Mutations in a nanobody modeled against a PRC-barrel domain

The target was a PRC-barrel domain-containing protein from Caulobacterales.

Target sequence: MTDDDIPILSAPPPEHWDESFAQGLVGKIMLVNLTFLDAEGELEGREAFYGVVITADAEEGILLDLLGPQDGDTTTLPPQTSNIVAAAPGLYPLTDGETVENPDFLSSWTIAGPEEPANDPE

Starting nanobody, numbered sequentially along its chain: QVQLQESGGGLVQAGGSLRLSCAASGRTHRLFAMGWFRQAPGKEREFVTAIFLPVGYTNYADSVKGRFTISRDNAKNTAYLQMNSLKPEDTAVYYCAGGPFGADPDDDEYDYWGQGTQVTVSS

Co-folded model of the target and the binder:
Amino acid sequence: MTDDDIPILSAPPPEHWDESFAQGLVGKIMLVNLTFLDAEGELEGREAFYGVVITADAEEGILLDLLGPQDGDTTTLPPQTSNIVAAAPGLYPLTDGETVENPDFLSSWTIAGPEEPANDPE
Amino acid sequence: QVQLQESGGGLVQAGGSLRLSCAASGRTHRLFAMGWFRQAPGKEREFVTAIFLPVGYTNYADSVKGRFTISRDNAKNTAYLQMNSLKPEDTAVYYCAGGPFGADPDDDEYDYWGQGTQVTVSS
Repeated sequence: MTDDDIPILSAPPPEHWDESFAQGLVGKIMLVNLTFLDAEGELEGREAFYGVVITADAEEGILLDLLGPQDGDTTTLPPQTSNIVAAAPGLYPLTDGETVENPDFLSSWTIAGPEEPANDPE
Repeated sequence: QVQLQESGGGLVQAGGSLRLSCAASGRTHRLFAMGWFRQAPGKEREFVTAIFLPVGYTNYADSVKGRFTISRDNAKNTAYLQMNSLKPEDTAVYYCAGGPFGADPDDDEYDYWGQGTQVTVSS
């Protein structure tokens, strides 16, 4: 949805996965923006990274082969497409002033502070 | 899947230090985060710290800030927890956890768990 909303990026409902849209992600460059919140819900930090989408699966999520500073690494994002939008051509900022040129997609994720994950899944 | 193996627990006097390790194996390319939780007798398991592997961002429970440090070696798929200035209140079984990133704290975003290692801090 948006980066400015209350961090409601809990496990997404199944209908937040658009299979047709997800198939279009494979082979494309995605810029990932992370917003980290502290235990009180206040902004603590921001990070960004990017990579090529290798697979997009409703069960296992979105696998990226990372580029730039994290070249050689991989990671998996949750299976959610509602927070992904096409990127207009241009230069996009990464952490610390570096940029990525012409990513295909942008996604935004909010990570709640430590107080929130203080339990096992009850 | 992913297997997690902890090491480094033990008995230490208050004020002392311990270093825990957690080695991941298997389908490690799917890990987004690794972290530590702990469970003291009679208490619910609680978050201690996490590191977000692609970017190296870390966060900590308030009770351990300034005393504990998490780090990673991505080439070895291993996370480390350096615990300094230990207190009797830190006595617990420490569990390594890992998994893909999720957005719902109530659904627990950590799919993989180690068996736990006992840390005992004597007063």

All structures were computer models of the binder with its target, and all binding outcomes were predicted from them, not measured.

Trial 1 introduced A103L in the binder's CDR3, where alanine had packed against target S10. The mutation was predicted to destabilize the complex. Leucine reached target F36 instead and the binder shifted, gaining some packing but losing contacts that included its Y57 hydrogen bond to target E44. The bulkier side chain probably did not suit the original orientation.

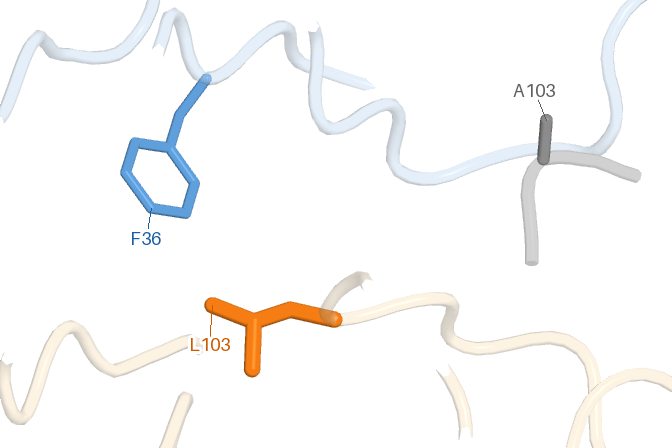
A103L near target F36, with the old binder overlaid on the new pose; close-ups show old side chains in gray, new ones in orange and target residues in blue. Only one of the repeated predictions is pictured each time, with dashes for its possible hydrogen bonds; the text counts only contacts that most of the models share.

Trial 2 combined R27Y and R30S in CDR1 with G102T in CDR3. Of the original residues, only R30 touched the target, grazing T76. The complex was predicted to be strongly destabilized. No reliable binding pose emerged, and the sparse original contacts did not explain why.

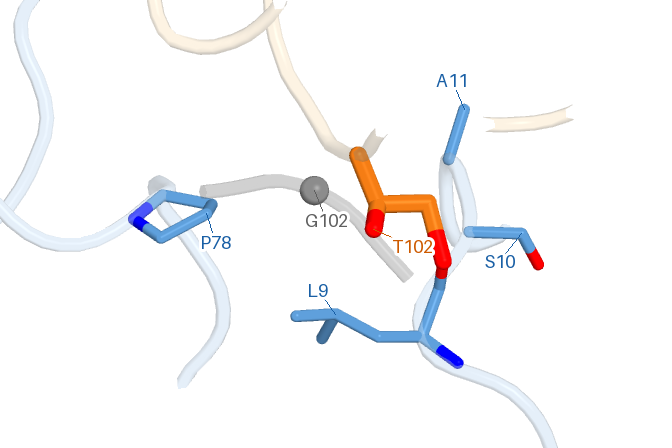
G102T near target L9, S10, A11 and P78.

In trial 3, D104M replaced a CDR3 aspartate that only brushed target S10. This was predicted to destabilize the complex severely, and the binder could not be placed with confidence. With so little contact to lose, the aspartate may have mattered for the loop's shape or its exposure to water.

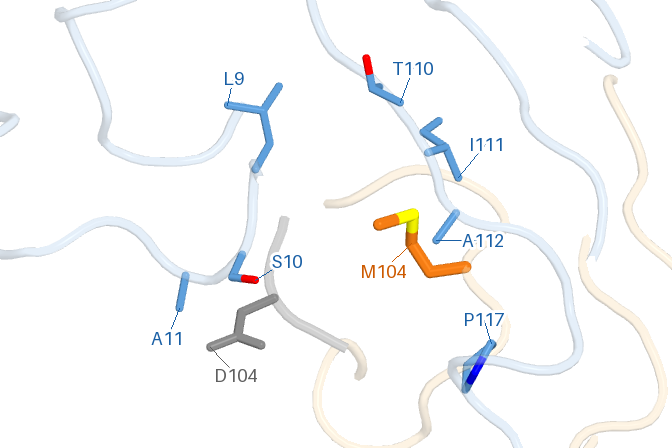
D104M on the earlier pose, near target S10, I111 and A112.

Trial 4 made R27K and H29S in CDR1 and P54V in CDR2. R27 had no stable contact, H29 had a backbone hydrogen bond with target T74, and P54 lay against target F49 and L66. Together the mutations were predicted to stabilize the complex, and the variant became the current lead. In a shifted pose, K27 remained free, S29 packed on T74 and formed a backbone-to-backbone hydrogen bond with T76, and V54 added Q70 and T75 to proline's contacts. Backbone pairing and wider packing plausibly helped, although their contributions were not separated.

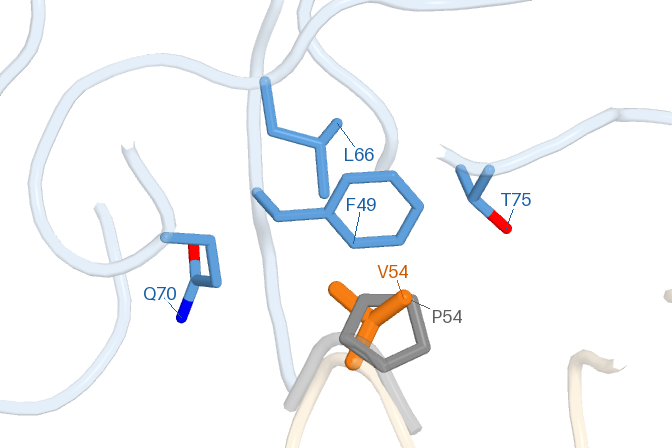
P54V among target F49, L66, Q70 and T75.

Trial 5 tested N59S in CDR2 with F101H and D104N in CDR3. N59 had rested on target P114, D104 had grazed A112, and F101 had sat among V32, L34, F49, L77, P78 and W109. The prediction was a large destabilization of the complex, with no dependable pose. A polar histidine in that hydrophobic pocket was one possible cause.

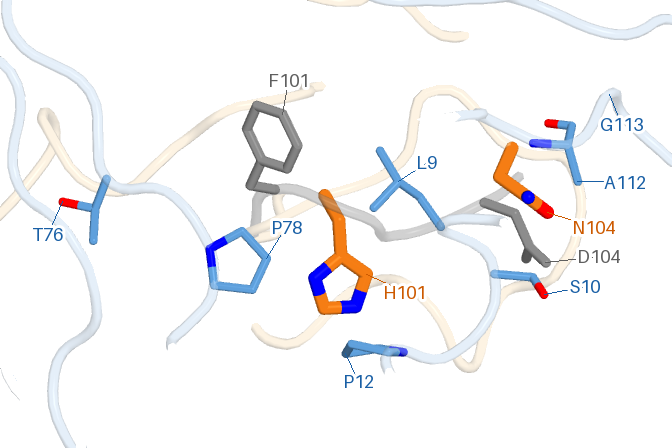
F101H and D104N on the earlier pose, near target P78 and A112.

Trial 6 applied D104Y alone, at the aspartate lightly touching target A112. It was predicted to destabilize the complex sharply and gave no settled pose. As with methionine, a larger, uncharged side chain seemed a poor substitute for aspartate, though the contacts did not show why.

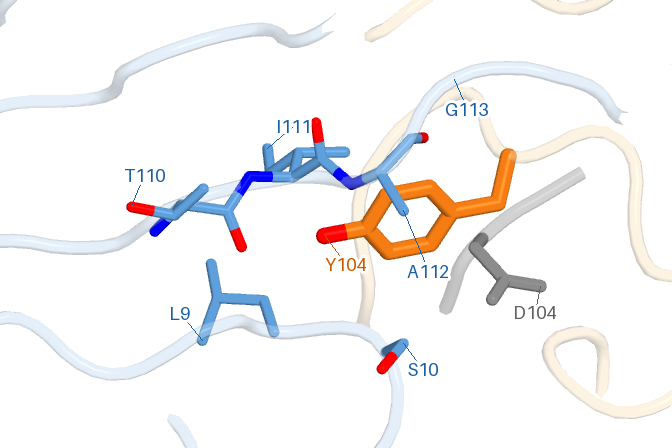
D104Y on the earlier pose, near target T110, I111 and A112.

Trial 7 combined S29I with the CDR2 mutations F52V and Y57W. S29 had paired with the backbone of target T76, F52 had packed on F36 and I111, and Y57 had contacted F36 and hydrogen-bonded to E44. The set was predicted to destabilize the complex greatly. In a different pose, W57 kept the E44 bond and spread across target I111 to P114, but I29 and V52 made only glancing contacts. The larger ring apparently could not offset the lost anchoring.

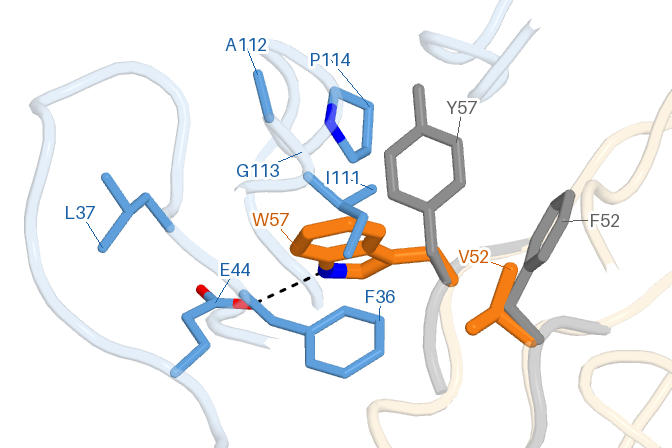
Y57W and F52V near target F36, E44 and I111, with the old binder overlaid on the new pose.

In trial 8, P105N replaced a CDR3 proline lying on target G113 and P114. A less stable complex was predicted. Asparagine retained only P114, while the binder's framework F47 lost P114 and its F101 lost V32. Proline's rigid ring may have held the loop in position for packing.

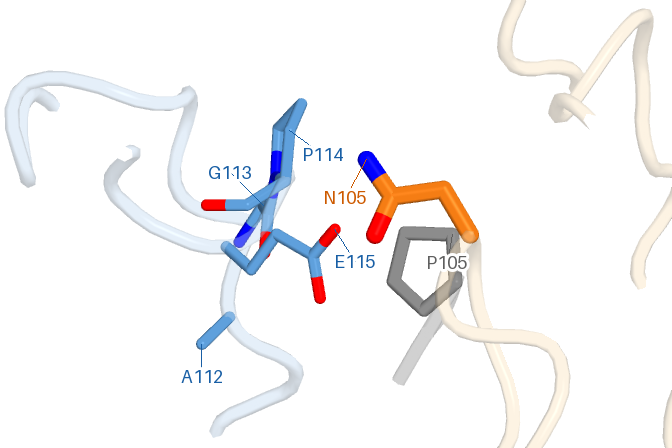
P105N beside target G113 and P114.

Trial 9 introduced K27R, Y57F and F101Y. K27 had been free, Y57 had bonded to target E44, and F101 had occupied the pocket by target W109. The mutations were predicted to destabilize the complex markedly, leaving the pose uncertain. Removing a hydrogen-bonding hydroxyl at 57 and adding one in nonpolar surroundings at 101 could each have been costly.

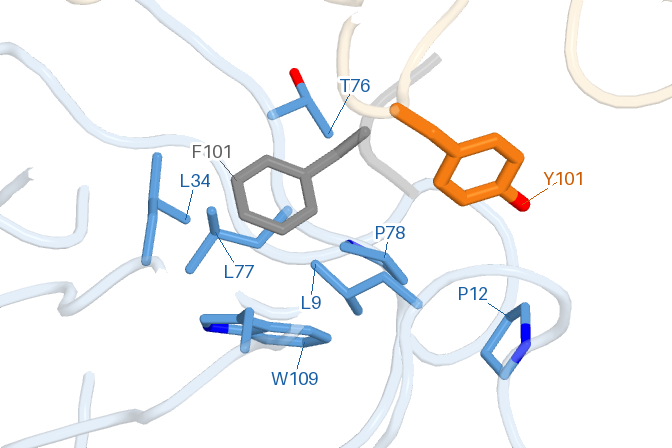
F101Y on the earlier pose, near target L34, P78 and W109.

Trial 10 made L31N in CDR1, V54F and P105A. L31 had no lasting contact, V54 had packed on target F49, L66, Q70 and T75, and P105 on G113 and P114. Strong destabilization of the complex was predicted, without a credible pose. Phenylalanine may have crowded valine's site, or alanine may have loosened CDR3.

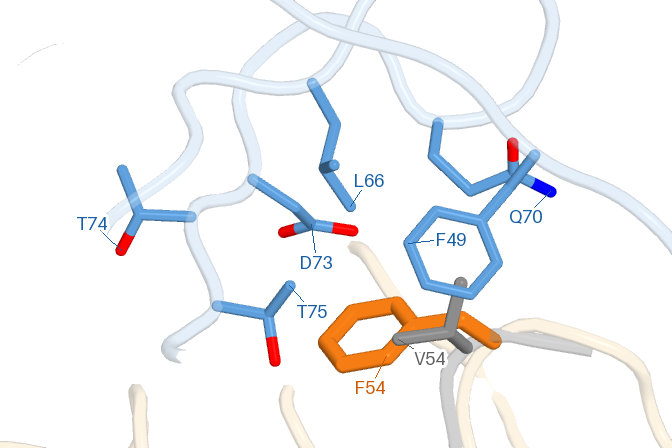
V54F near target F49, L66, Q70 and T75.

Trial 11 combined R30V and F32R in CDR1 with G102L. R30 had formed a salt bridge with target E60, F32 had packed on L34 and F49, and G102 had grazed L9. The complex was predicted to be far less stable, and no pose was well supported. Placing arginine's charge against hydrophobic residues was a plausible liability.

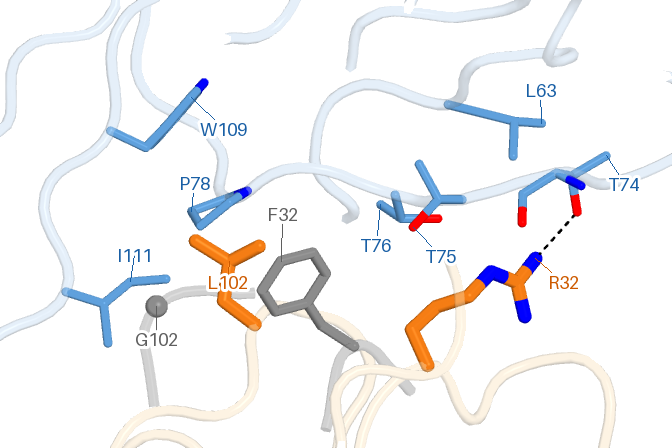
F32R and G102L near target T75, P78 and W109.

Trial 12 tested S29A, F101W and P105G, at residues that had engaged target T76, the W109 pocket and P114, respectively. These were predicted to destabilize the complex. A29 lost the backbone bond, G105 scarcely reached P114, and W101 stayed at the pocket but no longer touched V32 or F49. Tryptophan may have been too large to seat fully, although contacts thinned at every mutated site.

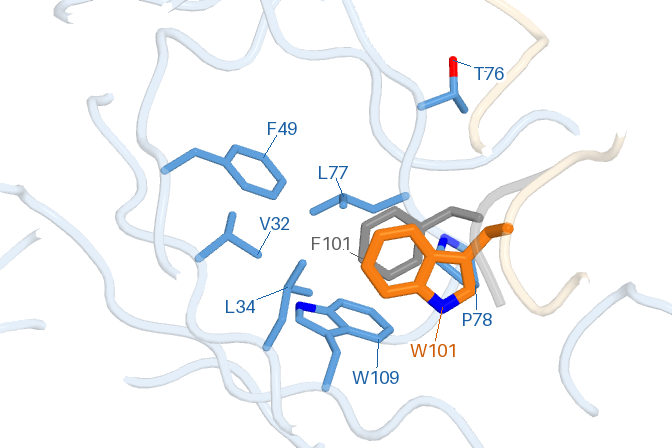
F101W near target V32, L34, F49 and W109.

Trial 13 replaced aromatic residues through F52E, Y57M and F101M. F52 and Y57 had both covered target F36, and F101 had filled the W109 pocket. The predicted result was a heavily destabilized complex with no reliable pose. Lost ring packing and a negative charge facing target F36 and I111 were likely contributors.

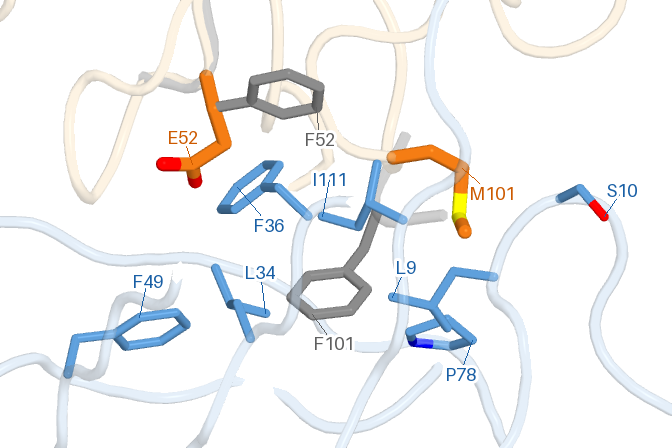
F101M and F52E on the earlier pose, near target L34, F36 and I111.

Trial 14 introduced K27R, R30I and F101L. K27 had been unengaged, R30 had paired with target E60, and F101 had lain in the hydrophobic pocket. The combination was predicted to stabilize the complex and became the current lead. R27 took over the E60 salt bridge and also bonded to that residue's backbone. I30 packed on target T76, binder S29 gained another hydrogen bond to T76, and L101 contacted L34, P78 and W109. Moving the arginine probably let CDR1 keep its charge pairing while adding packing, though no mutation was tested alone.

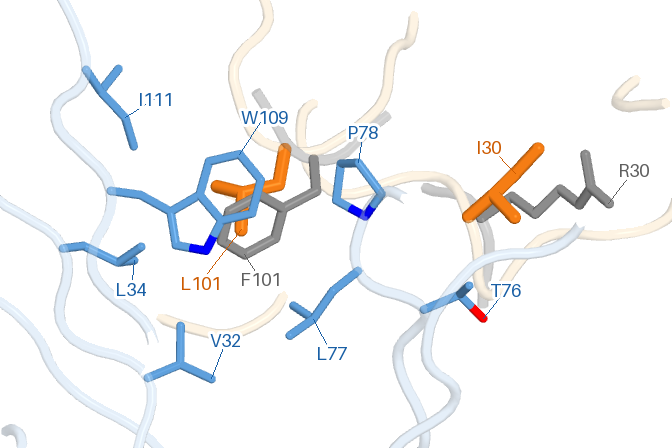
F101L and R30I near target L34, T76, P78 and W109.

Trial 15 made S29N, L101W and G102L. S29 had hydrogen-bonded to target T76, L101 had packed on L34, P78 and W109, and G102 had brushed W109. A loss of complex stability was predicted. N29 lost the bonds and W101 kept only P78, while L102 took up L34 and W109. Binder I30 also left T76, and D106 approached the like-charged target E115. The added bulk seemed to unseat both loops.

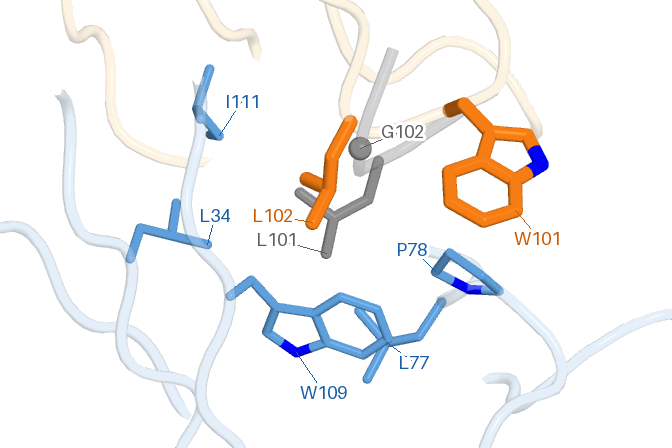
L101W and G102L near target L34, P78 and W109.

Trial 16 altered CDR2 with F52T, V55I and Y57R. F52 had packed on target F36 and I111, V55 on L34, E47 and F49, and Y57 on F36, E44 and E47, bonding to E44. This was predicted to destabilize the complex substantially, and the pose was unresolved. Any attraction between arginine and the glutamates apparently did not make up for the missing rings.

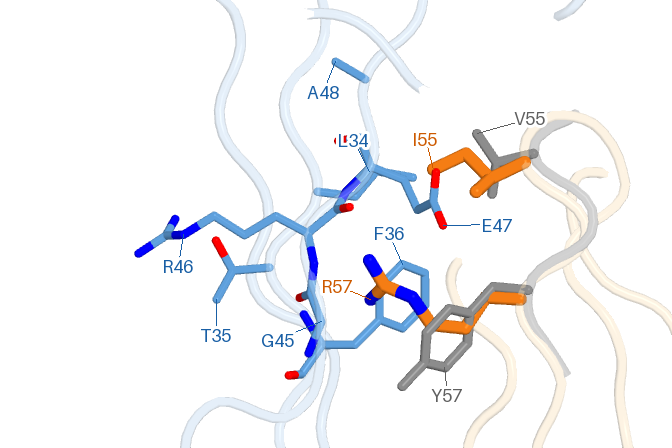
V55I and Y57R on the earlier pose, near target L34, F36 and E47.

In trial 17, F32N replaced the CDR1 phenylalanine packed on target L34 and F49. The mutation was predicted to stabilize the complex, giving a new current lead. N32 hydrogen-bonded to target T75, and binder D104 now packed on A112 and bonded to its backbone. A small, neutral polar side chain appeared to suit the threonine-rich strand, while binder V55 and L101 still covered L34 and F49.

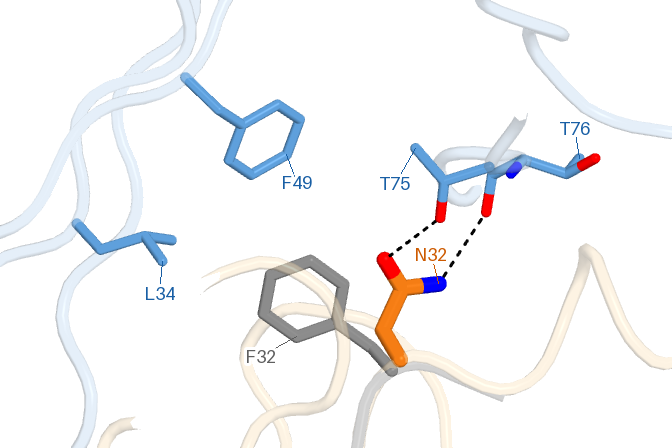
F32N near target L34, F49, T75 and T76.

This variant was the best overall, with a confidently modeled interface and a complex predicted to be far more stable than the starting one. It carried H29S, R30I, F32N, P54V and F101L, with position 27 restored to arginine.

Final sequence: QVQLQESGGGLVQAGGSLRLSCAASGRTSILNAMGWFRQAPGKEREFVTAIFLVVGYTNYADSVKGRFTISRDNAKNTAYLQMNSLKPEDTAVYYCAGGPLGADPDDDEYDYWGQGTQVTVSS

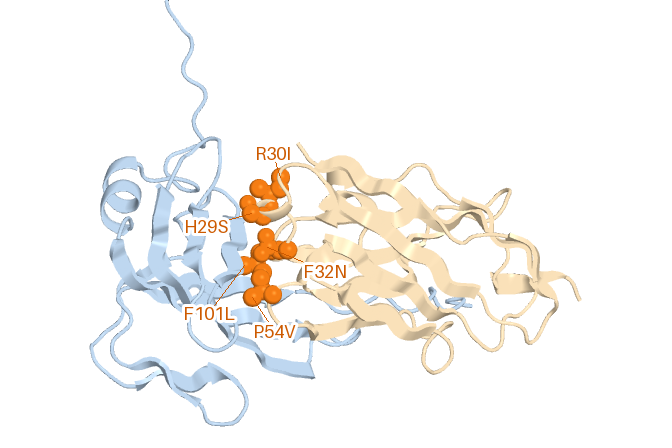
The final complex, with the target in pale blue, the binder in pale orange and side chains that differ from the start as orange spheres.

The predictions favored a binder with a hydrophobic center and polar anchors around it. In CDR1, they favored arginine at 27 for target E60, serine at 29 and isoleucine at 30 against T76, and asparagine at 32 for T75. In CDR2, they favored F52 and Y57 over target F36, with the tyrosine bonding to E44, and compact valines at 54 and 55 against F49. In CDR3, they favored leucine at 101 between target L34, F49 and W109, aspartate at 104 by A112, and proline at 105 on P114, which binder F47 and N59 also contacted.

The predictions disfavored leucine at 103, methionine or tyrosine at 104, and asparagine at 105. Variants that replaced F52, Y57 or G102, or put polar or oversized rings at 101, were also predicted to destabilize the complex, although those mutations were only tested in combinations. Binder D62 and D106 remained close to target E116 and E115, leaving possible charge repulsions untested.